The target is a putative restriction endonuclease domain-containing protein.

Target sequence: MSITKHVPISVDEYLAEELVSDVKHEYLGGYAYAMAGATNVHNRVAANLLGVLHAQLRGKPCEPFNSDTKVRIEQAAYPRFYYPDGMVVCDPNDPEETFQDRPVLIAEVISESTRRTDDGEKRSAYQTIPTLDVYLVLETESPCVTVHRRTSEGFEIELYEGIDAVIPLSTIEAEVPLQDLYERVQFAK

Starting nanobody, numbered sequentially along the chain: QVQLQESGGGLVQAGGSLRLSCAASGSVSSIKGNGWYRQAPGKLRELVAAISKSGKTVYADSVKGRFTISRDNAKNTVYLQMNSLKAEDTAVYYCNAKITIGRLQVKYWGQGTQVTVSS

Co-folded model of the target and the binder:
Amino acid sequence: MSITKHVPISVDEYLAEELVSDVKHEYLGGYAYAMAGATNVHNRVAANLLGVLHAQLRGKPCEPFNSDTKVRIEQAAYPRFYYPDGMVVCDPNDPEETFQDRPVLIAEVISESTRRTDDGEKRSAYQTIPTLDVYLVLETESPCVTVHRRTSEGFEIELYEGIDAVIPLSTIEAEVPLQDLYERVQFAK
Amino acid sequence: QVQLQESGGGLVQAGGSLRLSCAASGSVSSIKGNGWYRQAPGKLRELVAAISKSGKTVYADSVKGRFTISRDNAKNTVYLQMNSLKAEDTAVYYCNAKITIGRLQVKYWGQGTQVTVSS
């Protein structure tokens, strides 16, 4: 007779155990979901984004974070934690905390084969964050970026295609040239 | 499925030591990590210590420096060495094992072992 059963995980349990986990987990209201490792091209695009933002934000109020930083989303009925591939924060949490509450920019690197089934739910959750100004979706299979930018009417979609395109990020005094974002990334033809 | 059996609890005087054991059986190769939790009467179950498959550890602030979690992979057994015990350590201690089904993390729990610290 087994007495073992699955029990929902509290936020405190998730945060404590995540510090010692061998893999990262996303957290959705009591349930933790393991994340797979990313391909080299995925990580190259994410690293290029961080490099571009780091260089341009030096000496300015806002700072970028990489994919090891959690974002906490407490809107709606249950708390969520994700590890976005890139994040910019202008009002950071205390340095001892392991998550950020107030990003102004979030970026996700995607391919056709990953995360497509929950991309809409994740995007909707990010858009509930009151401080979020820009959500970037970075393709790995072509030099293409979809930008969701906050307006008075909600989020507006912009599409940037090709190596010569430049994404303006005027509210953080930055810009992202696709040439820099996709440095050393090769695309099949 | 994973089944867990705790042992090693009992009555001990303050300042003393105990070593708890948690033996795992069943699908033990799927275990990604283990933990010890405790629950005192009228209180919520709280994390005491956890250990990952690669050997990383975390401890509750209240037990740091006094308790040590370890694992013997050959015996599929996780230990909690409890030194310098205090009355506030009195609780039922539960071990768990974490596995992943698909992407979902699932925890399996033992039945618990009583630790009572007297002065």
């Amino acid at each position: 007779m087994s007495i073992t059963k699955h029990v929902p995980i509290s936020v405190d349990e998730y945060l404590a155990e995540e510090l010692v986990s061998d893999v990262k987990h996303e957290y959705l209201g009591g349930y933790a979901y393991a994340m797979a490792g990313a391909t080299n091209v995925h990580n190259r695009v994410a690293a290029n984004l961080l490099g571009v933002l780091h260089a341009q934000l030096r000496g300015k109020p806002c700072e970028p974070f990489n994919s090891d930083t959690k974002v906490r989303i407490e809107q709606a009925a249950y708390p969520r934690f994700y590890y976005p591939d890139g994040m910019v924060v202008c009002d950071p949490n205390d340095p001892e905390e392991t998550f950020q509450d107030r990003p102004v920019l979030i970026a996700e690197v995607i391919s056709e084969s990953t995360r497509r089934t929950d991309d809409g739910e994740k995007r909707s959750a990010y858009q509930t964050i009151p401080t979020l100004d820009v959500y970037l979706v970075l393709e790995t299979e072509s030099p293409c970026v979809t930008v969701h930018r906050r307006t008075s009417e909600g989020f507006e979609i912009e599409l940037y295609e090709g190596i010569d395109a430049v994404i303006p990020l005027s509210t953080i005094e930055a810009e992202v040239p696709l040439q820099d974002l996709y440095e050393r990334v090769q695309f099949a033809k | 499925q994973v089944q867990l059996q705790e042992s090693g609890g009992g009555l001990v005087q303050a300042g003393g030591s105990l070593r708890l054991s948690c033996a795992a059986s069943g699908s033990v190769s799927s275990i990604k990590g283990n933990g010890w939790y405790r629950q005192a009467p009228g209180k919520l179950r709280e994390l005491v210590a956890a250990i990952s498959k690669s050997g990383k550890t975390v401890y509750a602030d209240s037990v740091k420096g006094r308790f040590t979690i370890s694992r013997d992979n050959a015996k599929n057994t996780v230990y909690l060495q409890m030194n310098s015990l205090k009355a506030e350590d009195t609780a039922v201690y539960y071990c768990n094992a974490k596995i992943t089904i698909g992407r979902l993390q699932v925890k399996y729990w033992g039945q618990g072992t009583q630790v009572t610290v007297s002065s």

All the structures and binding outcomes here are computed predictions, not measurements.

## Mutant 1: S52R, V58T, K98E, L104V

In the starting nanobody, our first parent, CDR2 residues S52 and V58 hydrogen-bond to target D22 and rest on target V20, respectively. In CDR3, K98 forms a salt bridge with target E17, and L104 lies against target Y31 and Y33.

Here's the takeaway for these four mutations: predicted binding deteriorates sharply. No reliable pose emerges. K98E could put like charges together, but the mutations can't be judged separately.

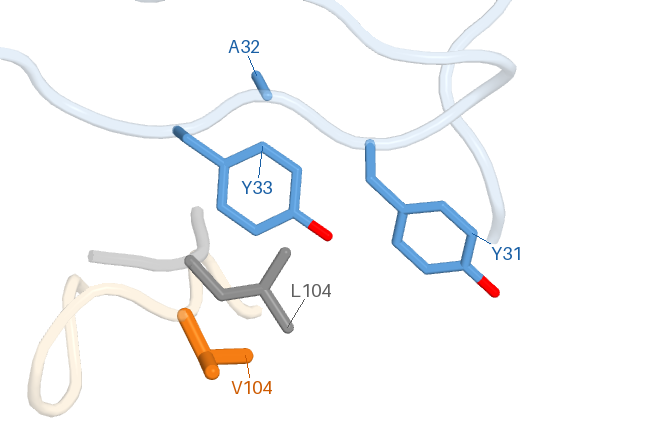
L104V, laid onto the parent's pose beside target Y31, A32 and Y33, with the old side chain gray, the new one orange and target residues blue. The close-ups each come from a single predicted structure, whose polar contacts are dashed; a bond that most other predictions lack is treated as absent in the text.

## Mutant 2: L104W

Here only the leucine against target Y31 and Y33 changes. The L104W mutant, modelled with the target, is seemingly a much weaker binder. It has no convincing placement, perhaps because tryptophan is too bulky to sit against the two rings.

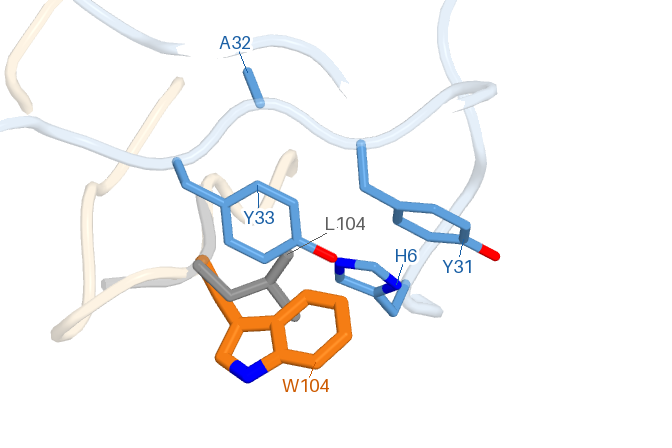
L104W with target H6, Y31, A32 and Y33.

## Mutant 3: L104V

The same leucine now becomes a shorter hydrophobic residue. With L104V in place, the binder is predicted to underperform the parent. Valine keeps target Y33 but loses Y31, suggesting that leucine has the right reach to cover both.

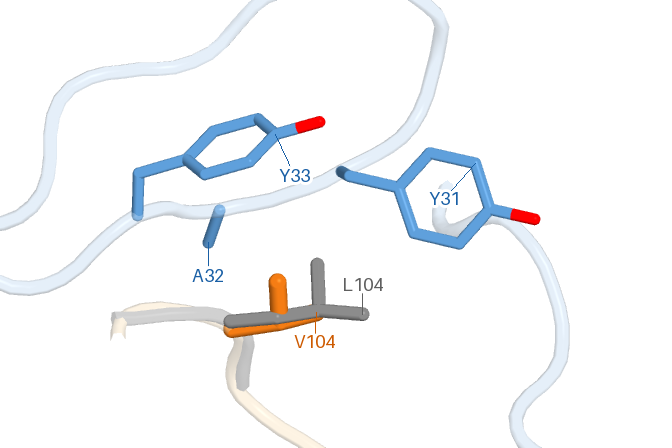
L104V with target Y31, A32 and Y33.

## Mutant 4: S54K, Y108L

S54 in CDR2 hydrogen-bonds to target D22 through both backbone and side chain, while Y108 in CDR3 grazes target T4. The takeaway for this pair: predicted binding holds steady.

K54 keeps the backbone bond and leans on D22, L108 settles against T4, and framework Y37 gains a hydrogen bond to target E13. These gains may offset the lost serine hydroxyl. The parent stays.

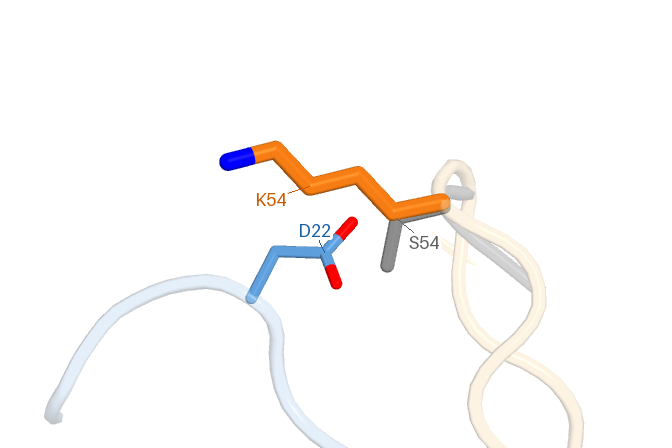
S54K with target D22.

## Mutant 5: R103F, Y108Q

R103 in CDR3 forms a salt bridge with target E26, lies on Y33, and hydrogen-bonds to the A34 backbone through both its own backbone and its side chain. Binder Y108 only brushes target T4.

In the modelled complex, this mutant is seemingly a weaker binder. F103 retains the Y33 contact and backbone pairing, and Q108 hydrogen-bonds to T4. Losing arginine's polar contacts is a plausible cause, though it isn't isolated.

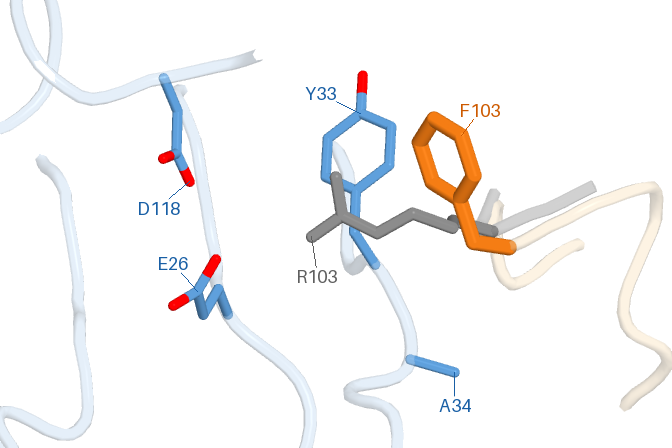
R103F with target E26, Y33, A34 and D118.

## Mutant 6: S54G, R103F, V106I, Y108K

The parent's S54 bonds to target D22, R103 engages E26, Y33 and A34, V106 rests on H6, and Y108 skims T4. With these mutations in place, the binder is predicted to fall far behind the parent. Its pose is uncertain, but removing polar side chains from both loops may be too costly.

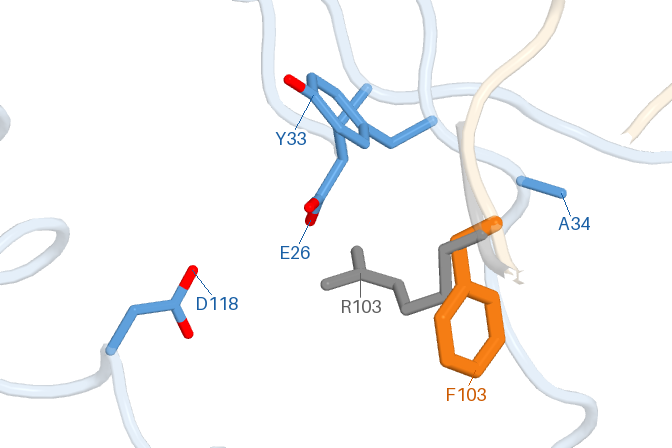
R103F with target E26, Y33, A34 and D118.

## Mutant 7: T57I, N96G, R103H, L104M

T57 in CDR2 and N96 in CDR3 lightly touch target V20 and E17, respectively. Binder R103 and L104 together cover target E26, Y31, Y33 and A34.

The takeaway here: predicted binding deteriorates badly, with no dependable pose. Replacing two well-connected neighbors could unseat CDR3, although the other mutations may contribute.

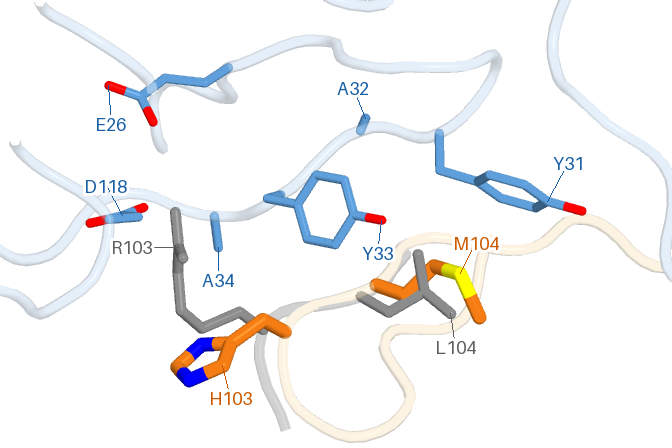
R103H and L104M with target E26, Y31, A32, Y33, A34 and D118.

## Mutant 8: A50Y, V106N

A50 in CDR2 just reaches target V20, and binder V106 sits against target H6. Modelled in complex, the mutant is seemingly a far weaker binder.

Y50 presses against target E17 and V20, but binder S52 loses its bond to target D22, and N106 hardly meets H6. The large ring may displace CDR2, while asparagine probably packs less well than valine.

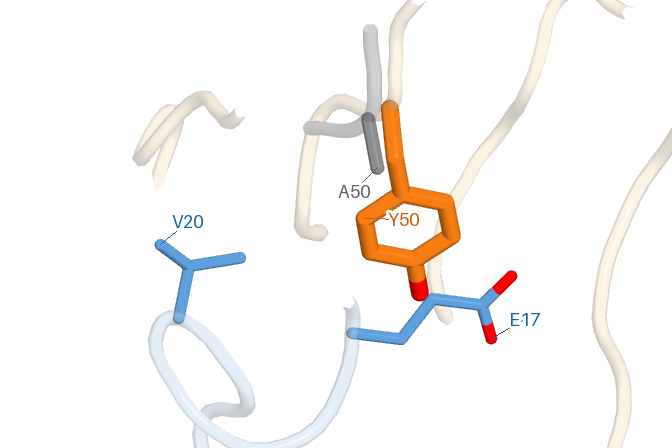
A50Y with target E17 and V20.

## Mutant 9: S52A

This mutation removes the hydroxyl that hydrogen-bonds to target D22. With S52A in place, the binder is predicted to match the parent. Alanine nestles against target V20 instead, so the bond appears dispensable when a small side chain takes over. Serine stays.

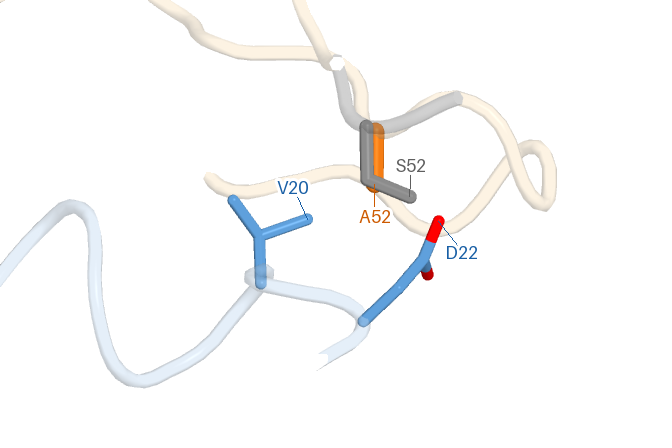
S52A with target V20 and D22.

## Mutant 10: S52R

The same serine beside acidic target D22 becomes long and positively charged. The takeaway for S52R: predicted binding deteriorates steeply. The model finds no trustworthy pose. Since alanine is tolerated, lack of room is a likelier explanation than the missing hydroxyl.

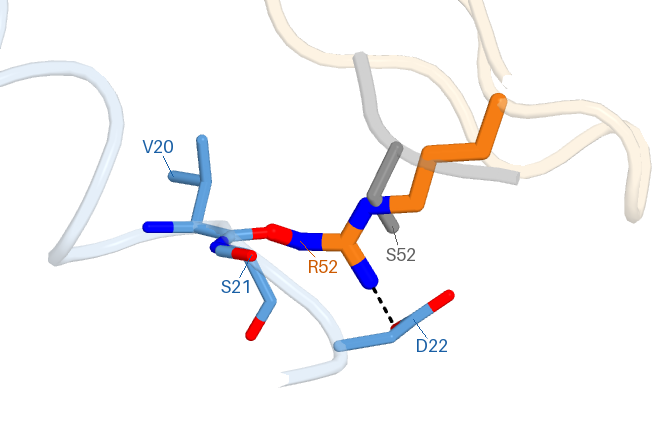
S52R with target V20, S21 and D22.

## Mutant 11: K53W

K53 in CDR2 hydrogen-bonds to target D22 through its backbone. The modelled K53W mutant is seemingly a much weaker binder. W53 only grazes D22, which alone hardly explains so large a drop. A bulky, uncharged ring may suit this acidic loop poorly.

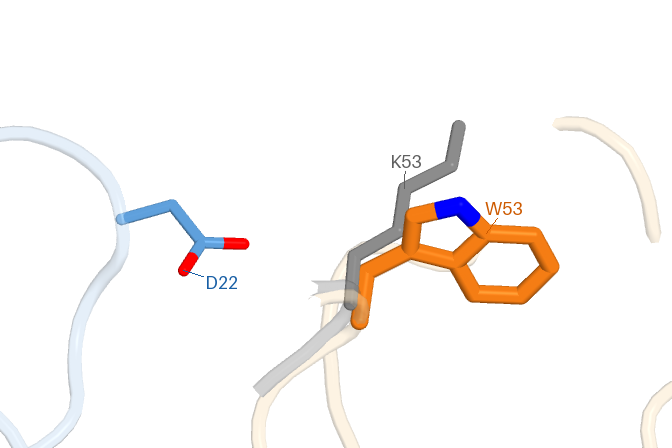
K53W with target D22.

## Mutant 12: K107R

K107 in CDR3 lies against target I9 and forms salt bridges with E13 and E17 on a target helix. With K107R in place, the binder is predicted to outperform the parent, and it becomes the new parent.

R107 keeps I9 and E13 but drops the E17 bridge. Meanwhile, binder K98 packs against E17, and binder L4 gains a backbone hydrogen bond to target S2. The benefit may come from this wider settling of the interface.

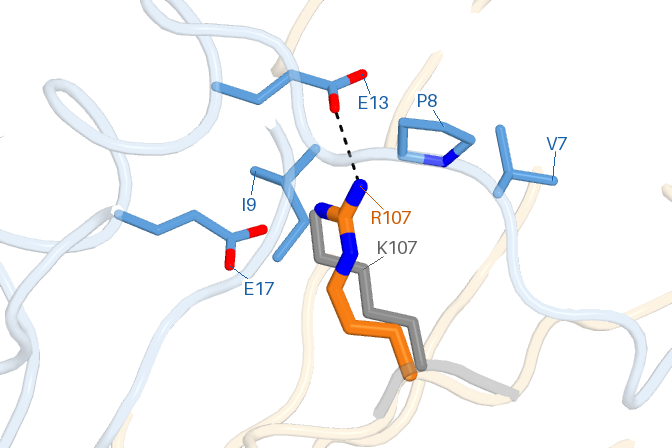
K107R with target V7, P8, I9, E13 and E17.

## Mutant 13: K53R, Q105L

K53 makes its backbone bond to target D22, while Q105 in CDR3 rests on target A32 and pairs with its backbone. The takeaway for this pair: predicted binding improves, and both mutations carry forward.

L105 preserves both A32 interactions, and R53 only brushes D22, so that backbone bond seems inessential. The contacts don't explain the gain, though leucine may better suit alanine's nonpolar surface.

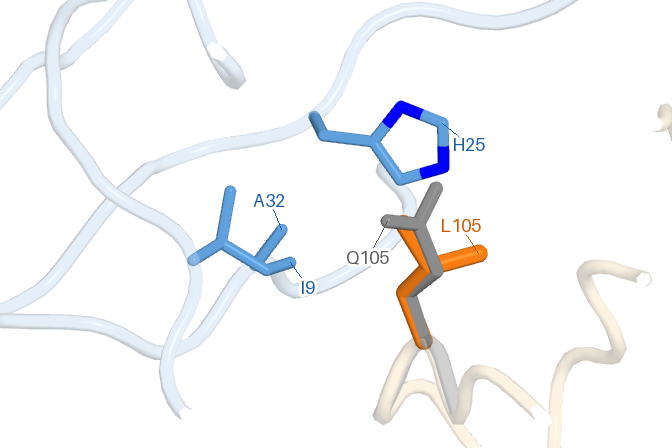
Q105L with target I9, H25 and A32.

## Mutant 14: R53L, N96S, L105Y, Y108K

The parent's R53 and N96 skim target D22 and E17, L105 packs and pairs with A32, and Y108 now rests on T4. In the model, this mutant is seemingly a far weaker binder.

L53 still skims D22, but S96 makes no lasting contact. Y105 keeps only the backbone pairing, and K108 leaves T4 to graze target K5. Lost packing along CDR3 is a likely contributor.

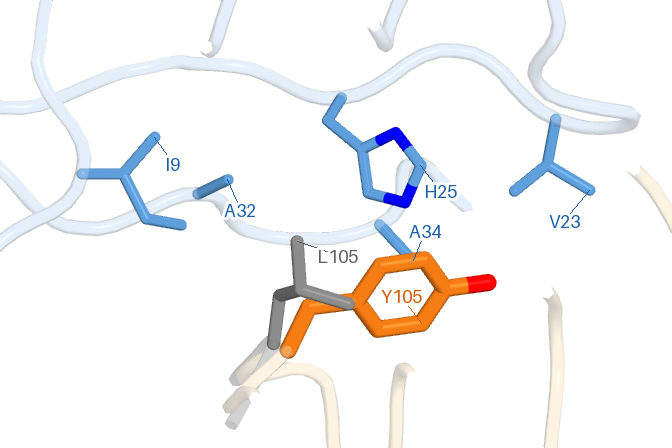
L105Y with target I9, V23, H25, A32 and A34.

## Mutant 15: T57I, K98R, G102D, V106I

In this parent, T57 and V106 lightly touch target V20 and H6. Binder K98 packs and forms a salt bridge with target E17, while G102 in CDR3 has no stable contact. With these four in place, the binder is predicted to outperform the parent, and all are kept.

I106 packs against H6, L105 gains target I9, and R107 regains its bridge to E17. R98 only brushes E17 and V20, while I57 and D102 add no contacts. Binder S52 loses a bond to the V20 backbone, and R103 leaves target Y33. Snugger CDR3 packing may outweigh the losses, but no single mutation can take the credit.

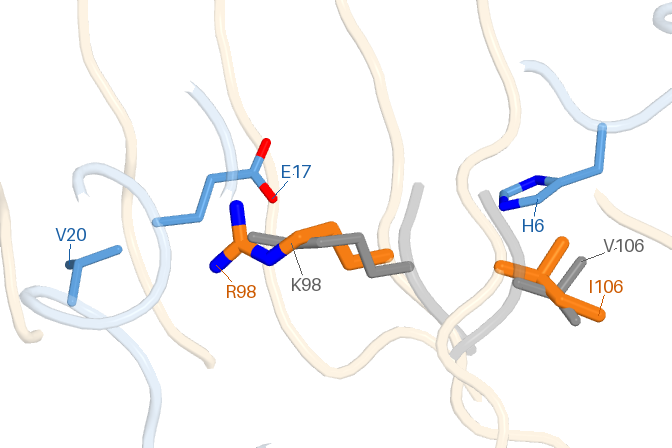
K98R and V106I with target H6, E17 and V20.

## Mutant 16: K56R, L104E, I106L, R107N

K56 in CDR2 lies on target V20 and bonds to the S21 backbone. Binder L104 covers target Y31 and Y33, I106 meets H6, and R107 engages I9, E13 and E17. The takeaway for this set: predicted binding deteriorates greatly.

R56 trades V20 packing for a bond to the target L19 backbone, E104 loses Y31, and L106 keeps H6. N107 manages only a hydrogen bond to E17, and binder Y37 no longer packs on E13. Small gains elsewhere apparently can't replace the salt bridges and hydrophobic contacts.

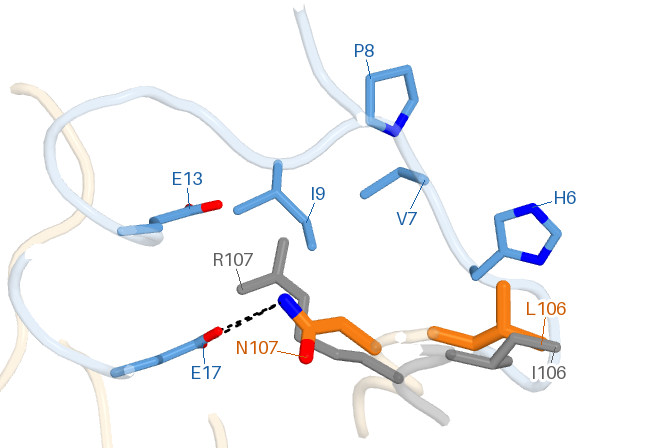
R107N and I106L with target H6, V7, P8, I9, E13 and E17.

## Mutant 17: S52R, Y108I

The parent's S52 rests on target V20 and bonds to D22, while Y108 now lies against target I3. Modelled with the target, this mutant is seemingly a much weaker binder. R52 keeps V20 but forms no bond to D22, and I108 shifts to target T4. Arginine is the likelier cause, given its poor predicted showing alone.

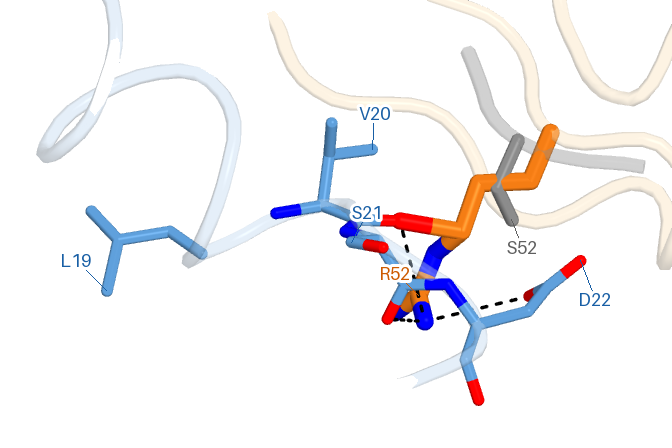
S52R with target L19, V20, S21 and D22.

## What this target wants

The best design is mutant 15, which carries K53R, T57I, K98R, G102D, Q105L, V106I and K107R. It has a confidently modelled interface and is predicted to bind far better than the starting nanobody.

Final sequence: QVQLQESGGGLVQAGGSLRLSCAASGSVSSIKGNGWYRQAPGKLRELVAAISRSGKIVYADSVKGRFTISRDNAKNTVYLQMNSLKAEDTAVYYCNARITIDRLLIRYWGQGTQVTVSS

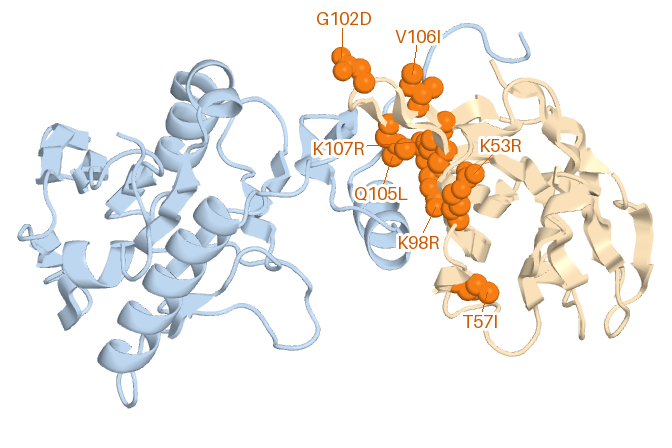
The final complex, with the target pale blue, the binder pale orange and side chains that differ from the start as orange spheres.

The predictions favor a CDR3 that pairs with the target's strand, through backbone bonds from binder R103 to target A34 and from L105 to A32. Medium-sized hydrophobic side chains fill out this contact: binder L104 on target Y31 and Y33, L105 on I9 and A32, and I106 on H6. Position 104 has the most direct evidence, since both valine and tryptophan do worse than leucine.

Against the target's acidic helix, the models favor positive charge. Binder R107 bridges target E13 and E17, supported by framework R45 at E13 and Y37 at both, while framework L47 covers target A16. In CDR2, they favor serine or alanine at 52, with S54 bonding to target D22, and K56 and V58 enclosing target V20.

The predictions argue against arginine at binder position 52 and tryptophan at 53 or 104. Less certainly, because these mutations appear only in combinations, they also discourage bulk at 50, a polar residue at 106, and removing the positive charge at 98, 103 or 107.